# Substitutions in a minibinder against a Nisaea Hpt domain-containing protein

The target is an Hpt domain-containing protein from Nisaea.

Target sequence: MSETSMKEAFLRLREEFLQICRGRVDAIREQERVLRSGASATDKSSALETIRRETHTISGSSGTYGYADLSNSARSVELACGSHLAEPDGQPDDILERLAKLYADADKMFADPDIGTIPF

Starting binder sequence: DDSEEEIAAIIRKIARILEELAEEDYEREDEAREKGEISEEEYFEAFRSYHRQVLLSLLQEYVEQVEEQ

Computed backbone of the complex, before any changes:
Amino acid sequence: MSETSMKEAFLRLREEFLQICRGRVDAIREQERVLRSGASATDKSSALETIRRETHTISGSSGTYGYADLSNSARSVELACGSHLAEPDGQPDDILERLAKLYADADKMFADPDIGTIPF
Amino acid sequence: DDSEEEIAAIIRKIARILEELAEEDYEREDEAREKGEISEEEYFEAFRSYHRQVLLSLLQEYVEQVEEQ
């Protein structure tokens, strides 16, 4: 069992993660369009629930593959969505600002996957 | 070729297991909050540590199975 074999397997897994994560980020961008639209309060709450769930999953999976910046920015969005859903009396501007950071971190990862740390 | 297709299928299955684990923690965090307050930072760090261990275990199992053939 060599470290080279482990690294090769990890990089294959990382490629699958990048594909899945791109789809999750695309779904989040679509839900942001709903938040910015004239959609009903019900549809906007549904969009926030989707963003919350997707960012929770990104925070875990991206952290697993060594993308701490994206993991942290995804967690930041997730927590903001949870707070807004619990007390929906604020404006979503804070969520939109946190989403911008998430997209920047995701774009850095997609442009250069090697910025991640290898966990072994 | 069929060998490369089988390897790719195994890798996709492992990647899905890890994604599902990340999805499942969503419900576990809600349960911990309902029982009583825990530090969100403490929960998040334990979450990352556990997922890293699962990744390492699945990688080791994959390498053992693939390299023994």
């Amino acid at each position: 069992m060599s470290e080279t074999s482990m690294k090769e397997a990890f990089l294959r897994l990382r490629e699958e993660f990048l594909q899945i994560c791109r789809g999750r980020v695309d779904a989040i961008r679509e839900q942001e369009r709903v938040l910015r639209s004239g959609a009903s309060a019900t549809d906007k709450s549904s969009a926030l629930e989707t963003i919350r769930r997707e960012t929770h999953t990104i925070s875990g999976s991206s952290g697993t593959y060594g993308y701490a910046d994206l993991s942290n920015s995804a967690r930041s969005v997730e927590l903001a969505c949870g707070s807004h859903l619990a007390e929906p009396d604020g404006q979503p501007d804070d969520i939109l600002e946190r989403l911008a950071k998430l997209y920047a971190d995701a774009d850095k990862m997609f442009a250069d996957p090697d910025i991640g740390t290898i966990p072994f | 070729d069929d060998s490369e297709e089988e390897i790719a299928a195994i890798i996709r299955k492992i990647a899905r297991i890890l994604e599902e684990l990340a999805e499942e923690d969503y419900e576990r965090e809600d349960e911990a909050r309902e029982k009583g307050e825990i530090s969100e930072e403490e929960y998040f760090e334990a979450f990352r540590s556990y997922h890293r261990q699962v990744l390492l275990s699945l990688l080791q199992e994959y390498v053992e199975q693939v390299e023994e053939q």

All structures and effects on binding described here come from computation, and none has been measured.

Mutant 1. With R33I/R48L, predicted binding is improved, and this becomes the best design so far. Binder R33, on helix 1, sits near the like-charged target R52, whereas isoleucine makes no lasting contact. On helix 2, binder R48 gives up hydrogen bonds to target S71 and N72, and the leucine lies against target G63. Relief of repulsion and nonpolar packing over a glycine could both help, but they cannot be separated here.

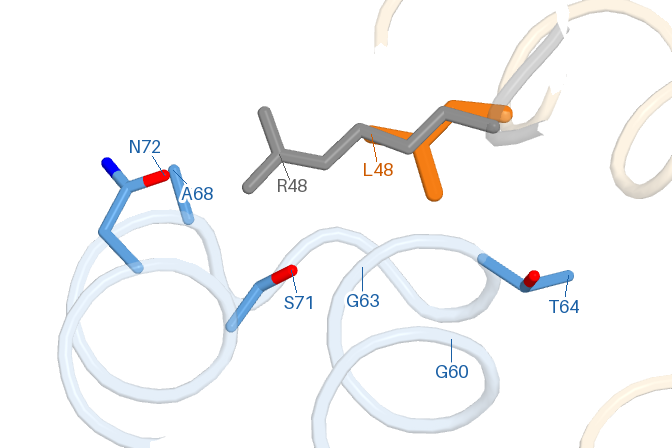
R48L near target G63, S71 and N72, with the old side chain gray, the new one orange and target residues blue. These views use one predicted model apiece and draw its polar contacts as dashes; the discussion ignores those that don't recur across predictions.

Mutant 2. L56F leaves predicted binding essentially unchanged. The leucine rests on target F120, and the larger ring keeps that contact while reaching target M6. The extra reach brings no evident benefit, so leucine stays.

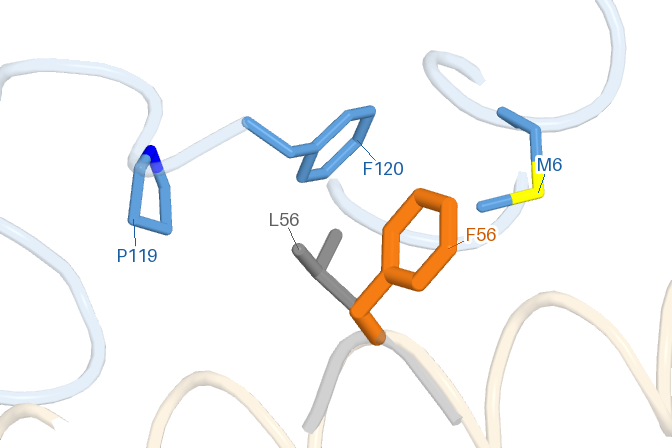
L56F beside target M6, P119 and F120.

Mutant 3. Y62R sharply reduces predicted binding. The tyrosine, late in helix 2, covers target A9, while arginine finds no stable partner. An exposed alanine probably suits a broad ring better than a flexible, charged chain, particularly with target R12 nearby. Tyrosine is retained.

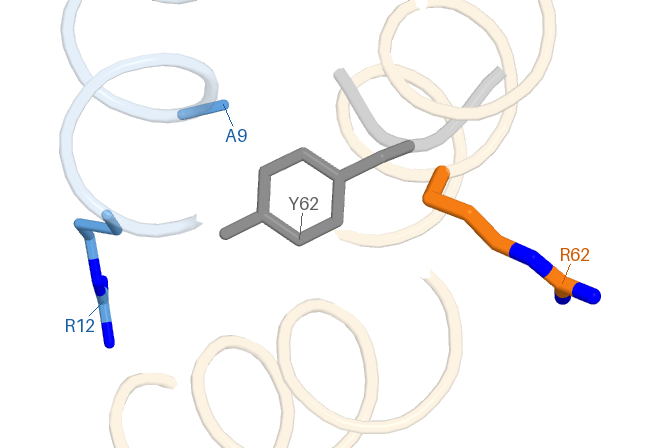
Y62R with target A9 and R12.

Mutant 4. For A15V/F44Y/L59Y, predicted binding is greatly reduced, and none is kept. Binder V15 extends from target E16 to L13, F17 and I20. Binder Y44 trades packing on target S59 and R75 for hydrogen bonds to S71 and the S59 backbone. Binder L59 fits among target M6, A9, F10 and L13, but tyrosine leaves M6 and F10 for M1 and R12. Binder L55 also loses target F10 and T64. Disturbed hydrophobic packing is a plausible cause, though no single substitution can be blamed.

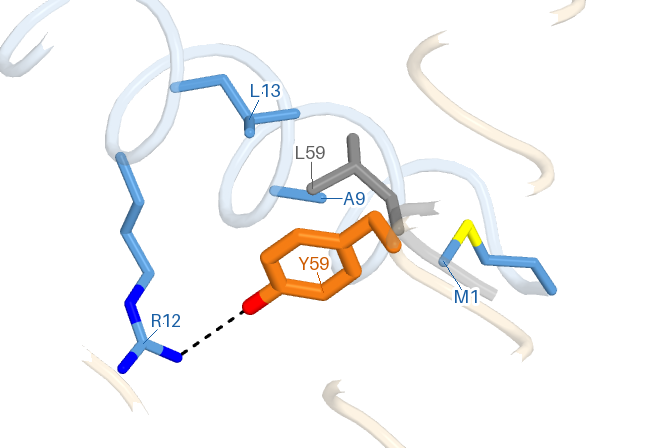
L59Y among target M1, A9, R12 and L13, with the old binder laid onto the new pose.

Mutant 5. Predicted binding is strongly reduced by A22Y/Y62V, and the pair is dropped. Binder Y22 keeps the alanine's contacts, adds target G60 and hydrogen bonds to target T64. Binder V62, however, falls short of target A9, and binder L59 loses target L13. Uncovering A9 echoes mutant 3, although the bulk at position 22 may also cost something.

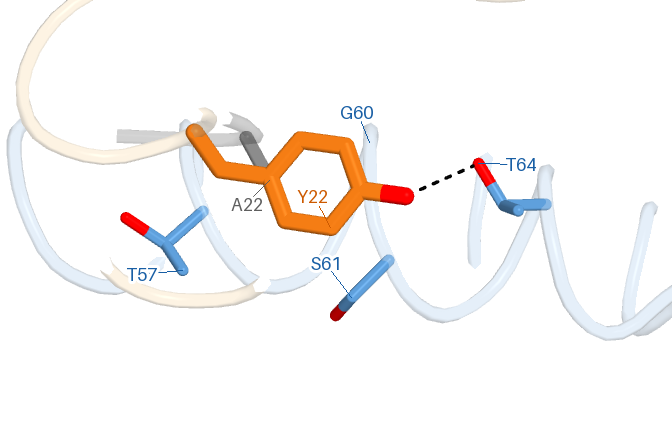
A22Y against target T57, G60, S61 and T64.

Mutant 6. E40V/L59F/Y62I reduces predicted binding severely and is discarded. Beforehand, binder E40 only grazes target R75 and L79, while binder L59 and Y62 cover the patch around target A9. The mutant cannot be placed reliably on the target, so its contacts are unknown. The patch may need a particular shape as well as hydrophobicity.

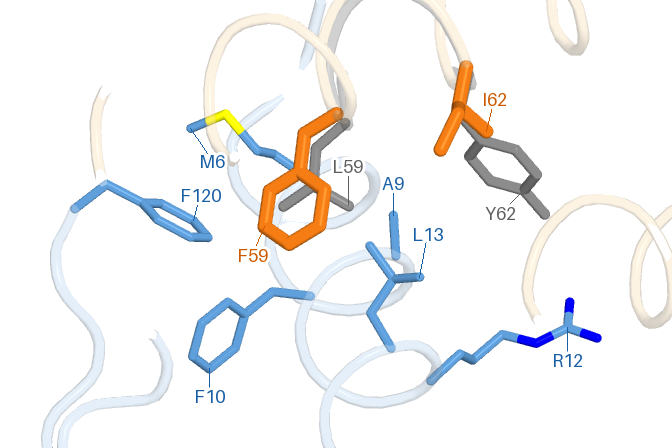
L59F/Y62I with target M6, A9, F10 and L13.

Mutant 7. E4Q/Q60V/E67N makes no appreciable difference to predicted binding. Binder position 4 loses its salt bridge to target R12, and position 60 keeps target M6 but loses M1. Binder N67 escapes the like charge of target E8, touches E3 and hydrogen bonds to the T4 backbone. These changes either cancel or matter little, and none is carried forward.

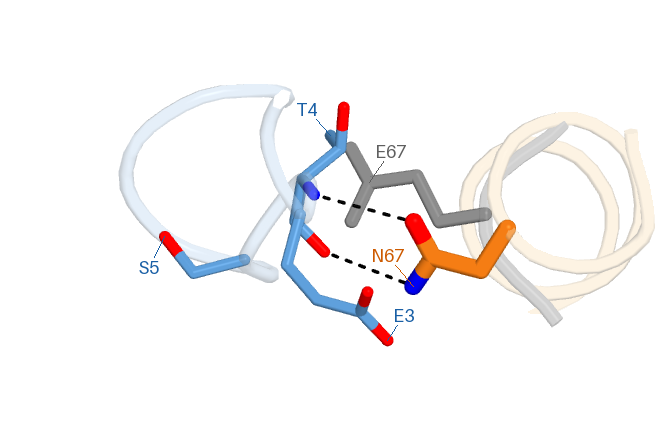
E67N near target E3, T4 and S5.

Mutant 8. With Y26H/E67H, predicted binding stays about the same. Binder Y26 lies against target H56, which the smaller histidine only brushes. Binder H67 removes the charge near target E8 and lightly touches S5. A small loss may offset a small gain, and the pair is not adopted.

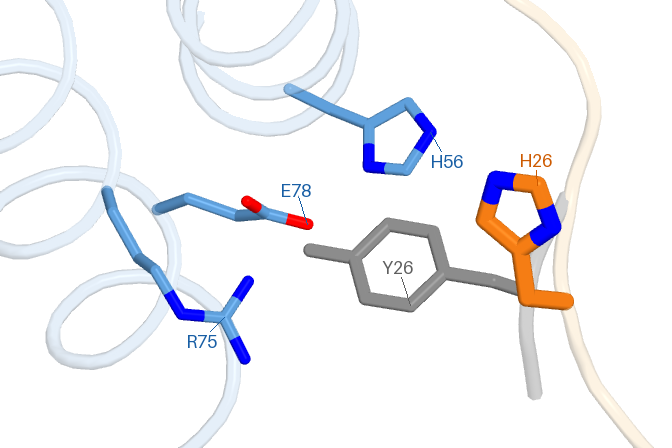
Y26H with target H56, R75 and E78.

Mutant 9. Predicted binding is effectively unchanged by E68S. The glutamate, near the binder's C terminus, merely skims target M1 and S2, and serine has no persistent contact. The position appears peripheral, and glutamate remains.

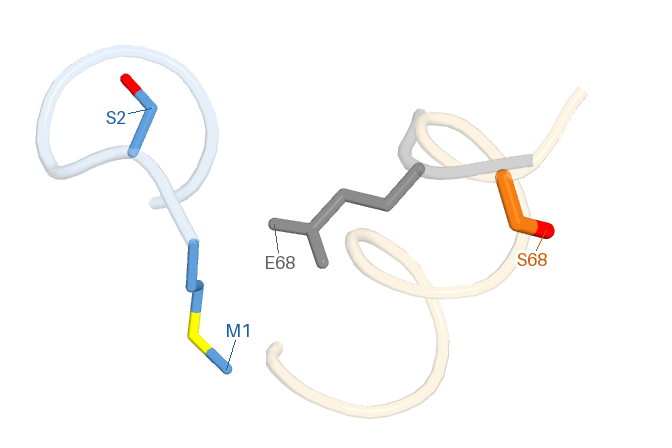
E68S beside target M1 and S2.

Mutant 10. E24I has no clear effect on predicted binding. This helix 1 glutamate has no regular target partner, and isoleucine hardly reaches target H56. With presumably little surface to bury, it offers no advantage and is left out.

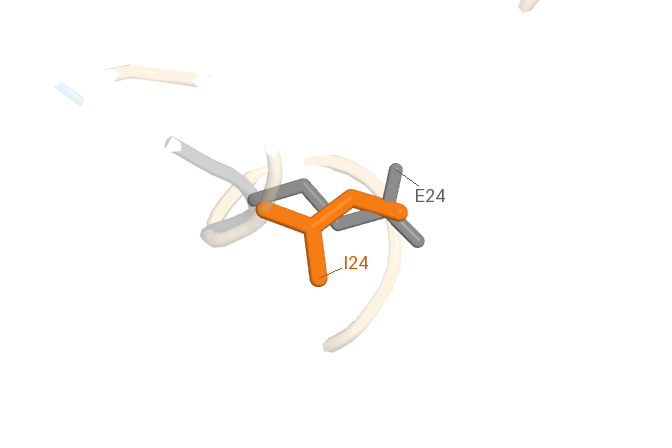
E24I, with no target residue close enough to be drawn.

Mutant 11. After I11T/F47H, predicted binding is much as before. Threonine, branched like isoleucine, preserves the packing on target R12 and L13. Histidine loses the phenylalanine's contact with target G60, and binder F44 and L55 shed some packing, while binder L59 gains target F120. The contacts do not readily explain this tolerance. Neither substitution is kept.

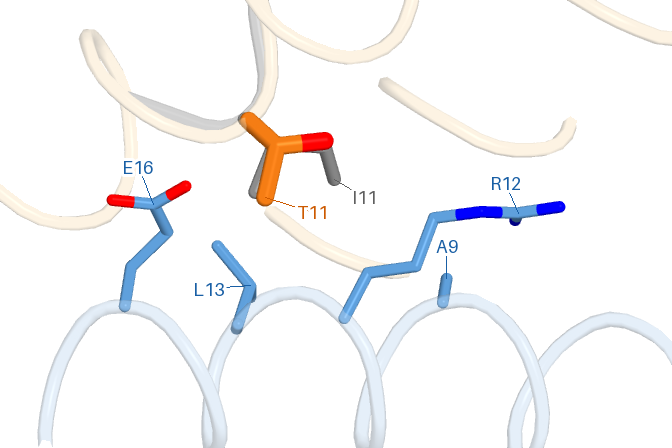
I11T among target A9, R12, L13 and E16.

Mutant 12. L59R/Y62F brings a large reduction in predicted binding and is rejected. The original pair covers target M6, A9, F10 and L13, but the mutant yields no trustworthy model of the complex. Putting a charge into that nonpolar patch is a likely problem, although loss of the tyrosine hydroxyl is not tested separately.

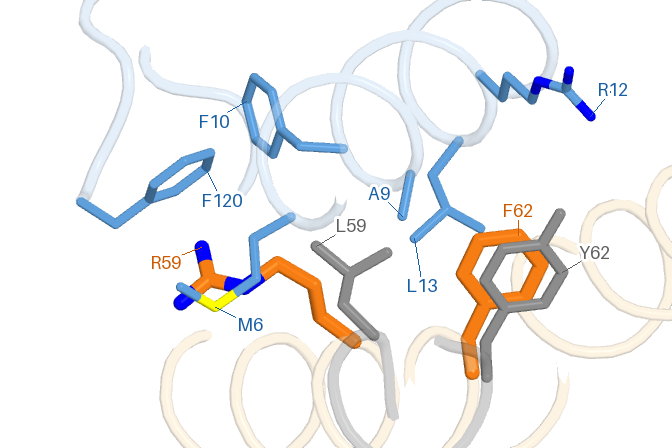
L59R/Y62F with target M6, A9, F10 and L13.

Mutant 13. H51M improves predicted binding and joins R33I/R48L in the best design so far. Both side chains reach from helix 2 to target T64. Elsewhere, binder D25 and Y26 gain hydrogen bonds to target H56 and E49, respectively, while a few other contacts lapse. Flexible, nonpolar methionine may settle against the threonine more easily than a polar ring does, though the contacts alone do not establish this.

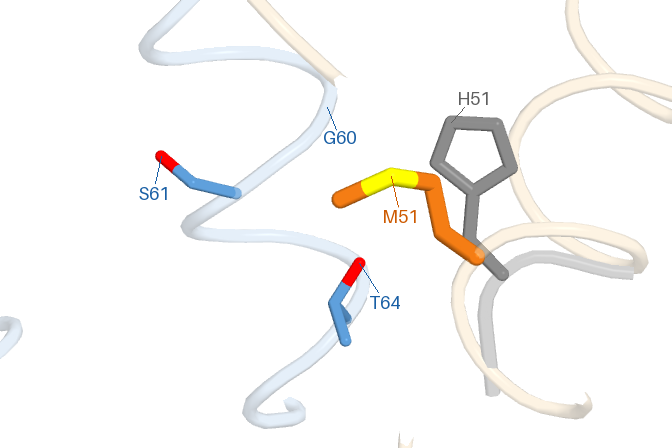
H51M beside target G60, S61 and T64.

Mutant 14. Predicted binding is improved with E29K/L55M/E67R, and all three enter the best design so far. Binder E29 pairs with target R75 but lies near the like-charged E78; lysine forms a salt bridge with E78 and still rests on target H56. Binder E40 now pairs with target R75. Binder M55 adds target L13 to the leucine's contacts with F10 and T64, while binder position 67 loses its hydrogen bond to target S5. Better charge matching and fuller packing are both reasonable explanations.

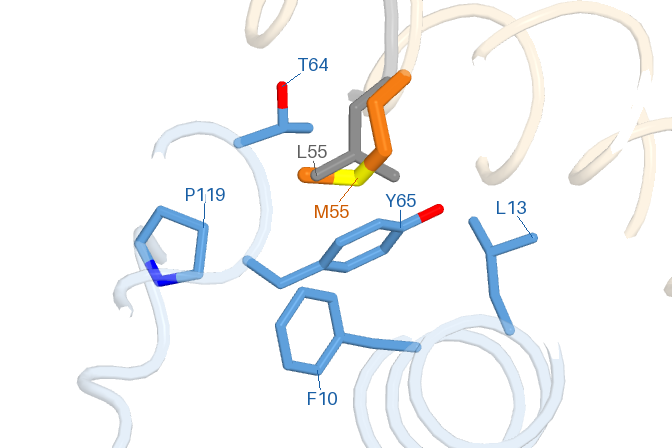
L55M among target F10, L13, T64, Y65 and P119.

Mutant 15. Q60S/Q65A leaves predicted binding about level and is not retained. Serine loosens the contact of binder position 60 with target M6, and position 65 engages the target with neither side chain. Both glutamines seem dispensable.

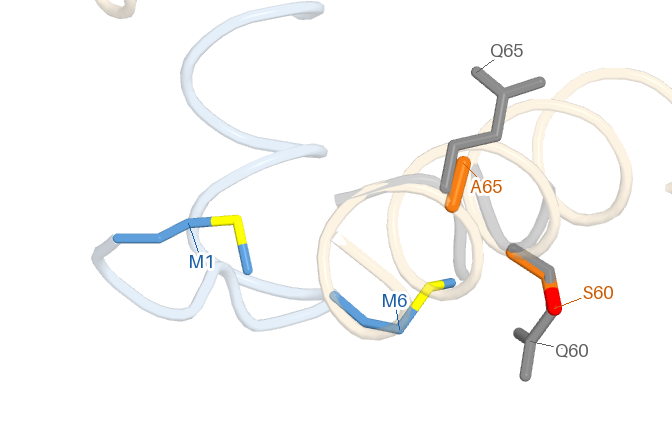
Q60S/Q65A with target M1 and M6.

Mutant 16. With A22S/M51H, predicted binding is reduced, so alanine and methionine stay. Binder S22 still lies on target T57 and gains a backbone hydrogen bond to target H56. Binder M51 here lightly touches target G60, S61 and T64, and histidine brushes only T64. Undoing mutant 13 plausibly accounts for the loss, but the serine may contribute.

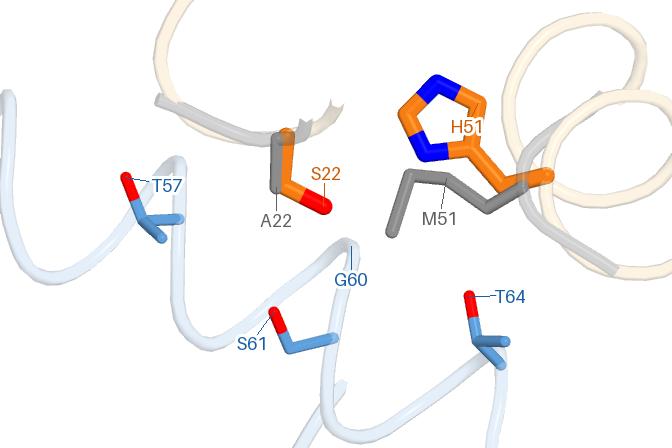
A22S/M51H near target T57, G60, S61 and T64.

Mutant 17. Q60S/R67E produces no real change in predicted binding and is set aside. Binder position 60 shifts from target M6 to M1, and the restored glutamate regains its hydrogen bond to target S5. This suggests that the gain in mutant 14 owes more to E29K, L55M or both than to E67R.

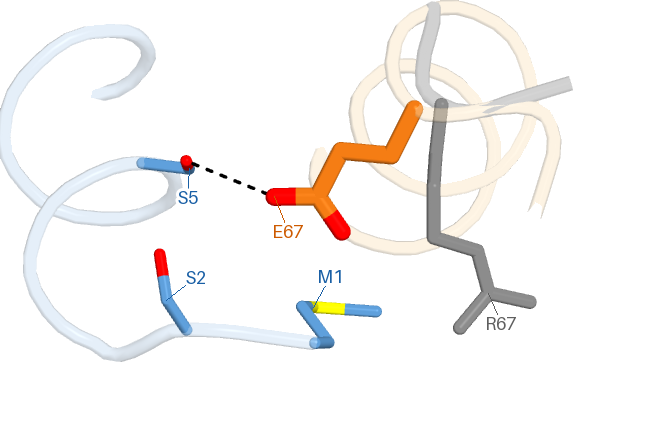
R67E beside target M1, S2 and S5.

Mutant 18. Predicted binding holds steady with R12K on the binder's helix 1. Lysine keeps the arginine's packing against target E16 but loses the salt bridge, which therefore seems to add little. Arginine stays.

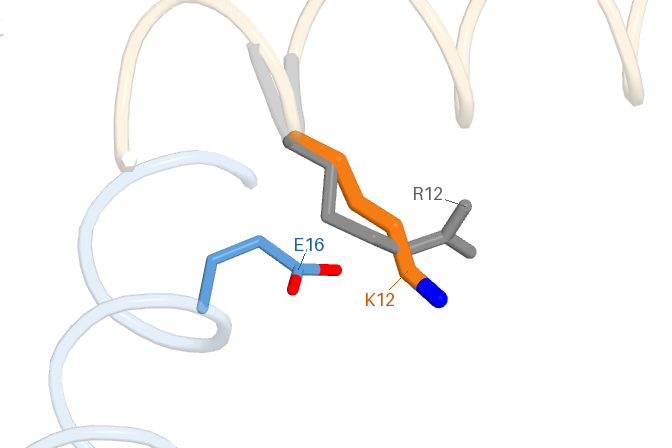
Binder R12K with target E16.

The best design overall is mutant 14, carrying E29K/R33I/R48L/H51M/L55M/E67R, and its predicted binding is greatly improved over the start.

Final binder sequence: DDSEEEIAAIIRKIARILEELAEEDYERKDEAIEKGEISEEEYFEAFLSYMRQVMLSLLQEYVEQVREQ

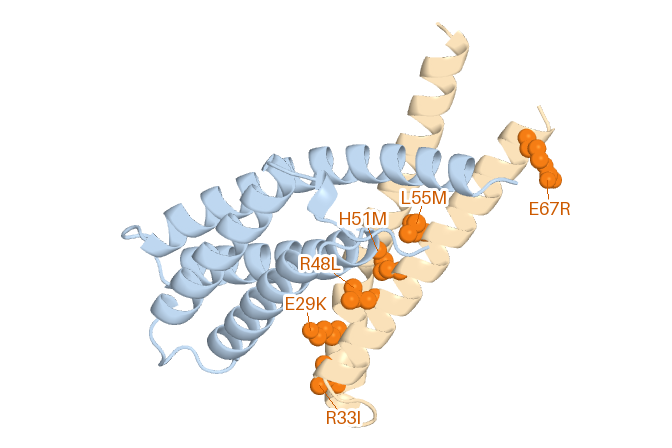
The final complex, with the target pale blue, the binder pale orange and side chains that differ from the start as orange spheres.

Against this target, the predictions favor well-fitted nonpolar packing from helix 2. Binder M55, L59 and Y62 cover the patch formed by target M6, A9, F10 and L13. Every mutant that changes binder 59 or 62 has greatly reduced predicted binding, though only Y62R is tested alone. Keep leucine and tyrosine there, and avoid arginine at either, aromatic rings at 59 and short branched chains at 62. Over target G60, G63 and T64, the models prefer methionine to histidine at binder 51, the only isolated improvement, with leucine at 48 and alanine retained at 22.

Around this core, the predictions favor complementary charge: binder E19 and E23 with target R24, binder D30 with target R52, binder E40 with target R75, and binder K29 with target E78. An uncharged residue at binder 33 avoids placing a like charge beside target R52. The substitutions tried at binder 4, 12, 24, 56, 60, 65, 67 and 68 appear to matter little for predicted binding, leaving more freedom of choice there.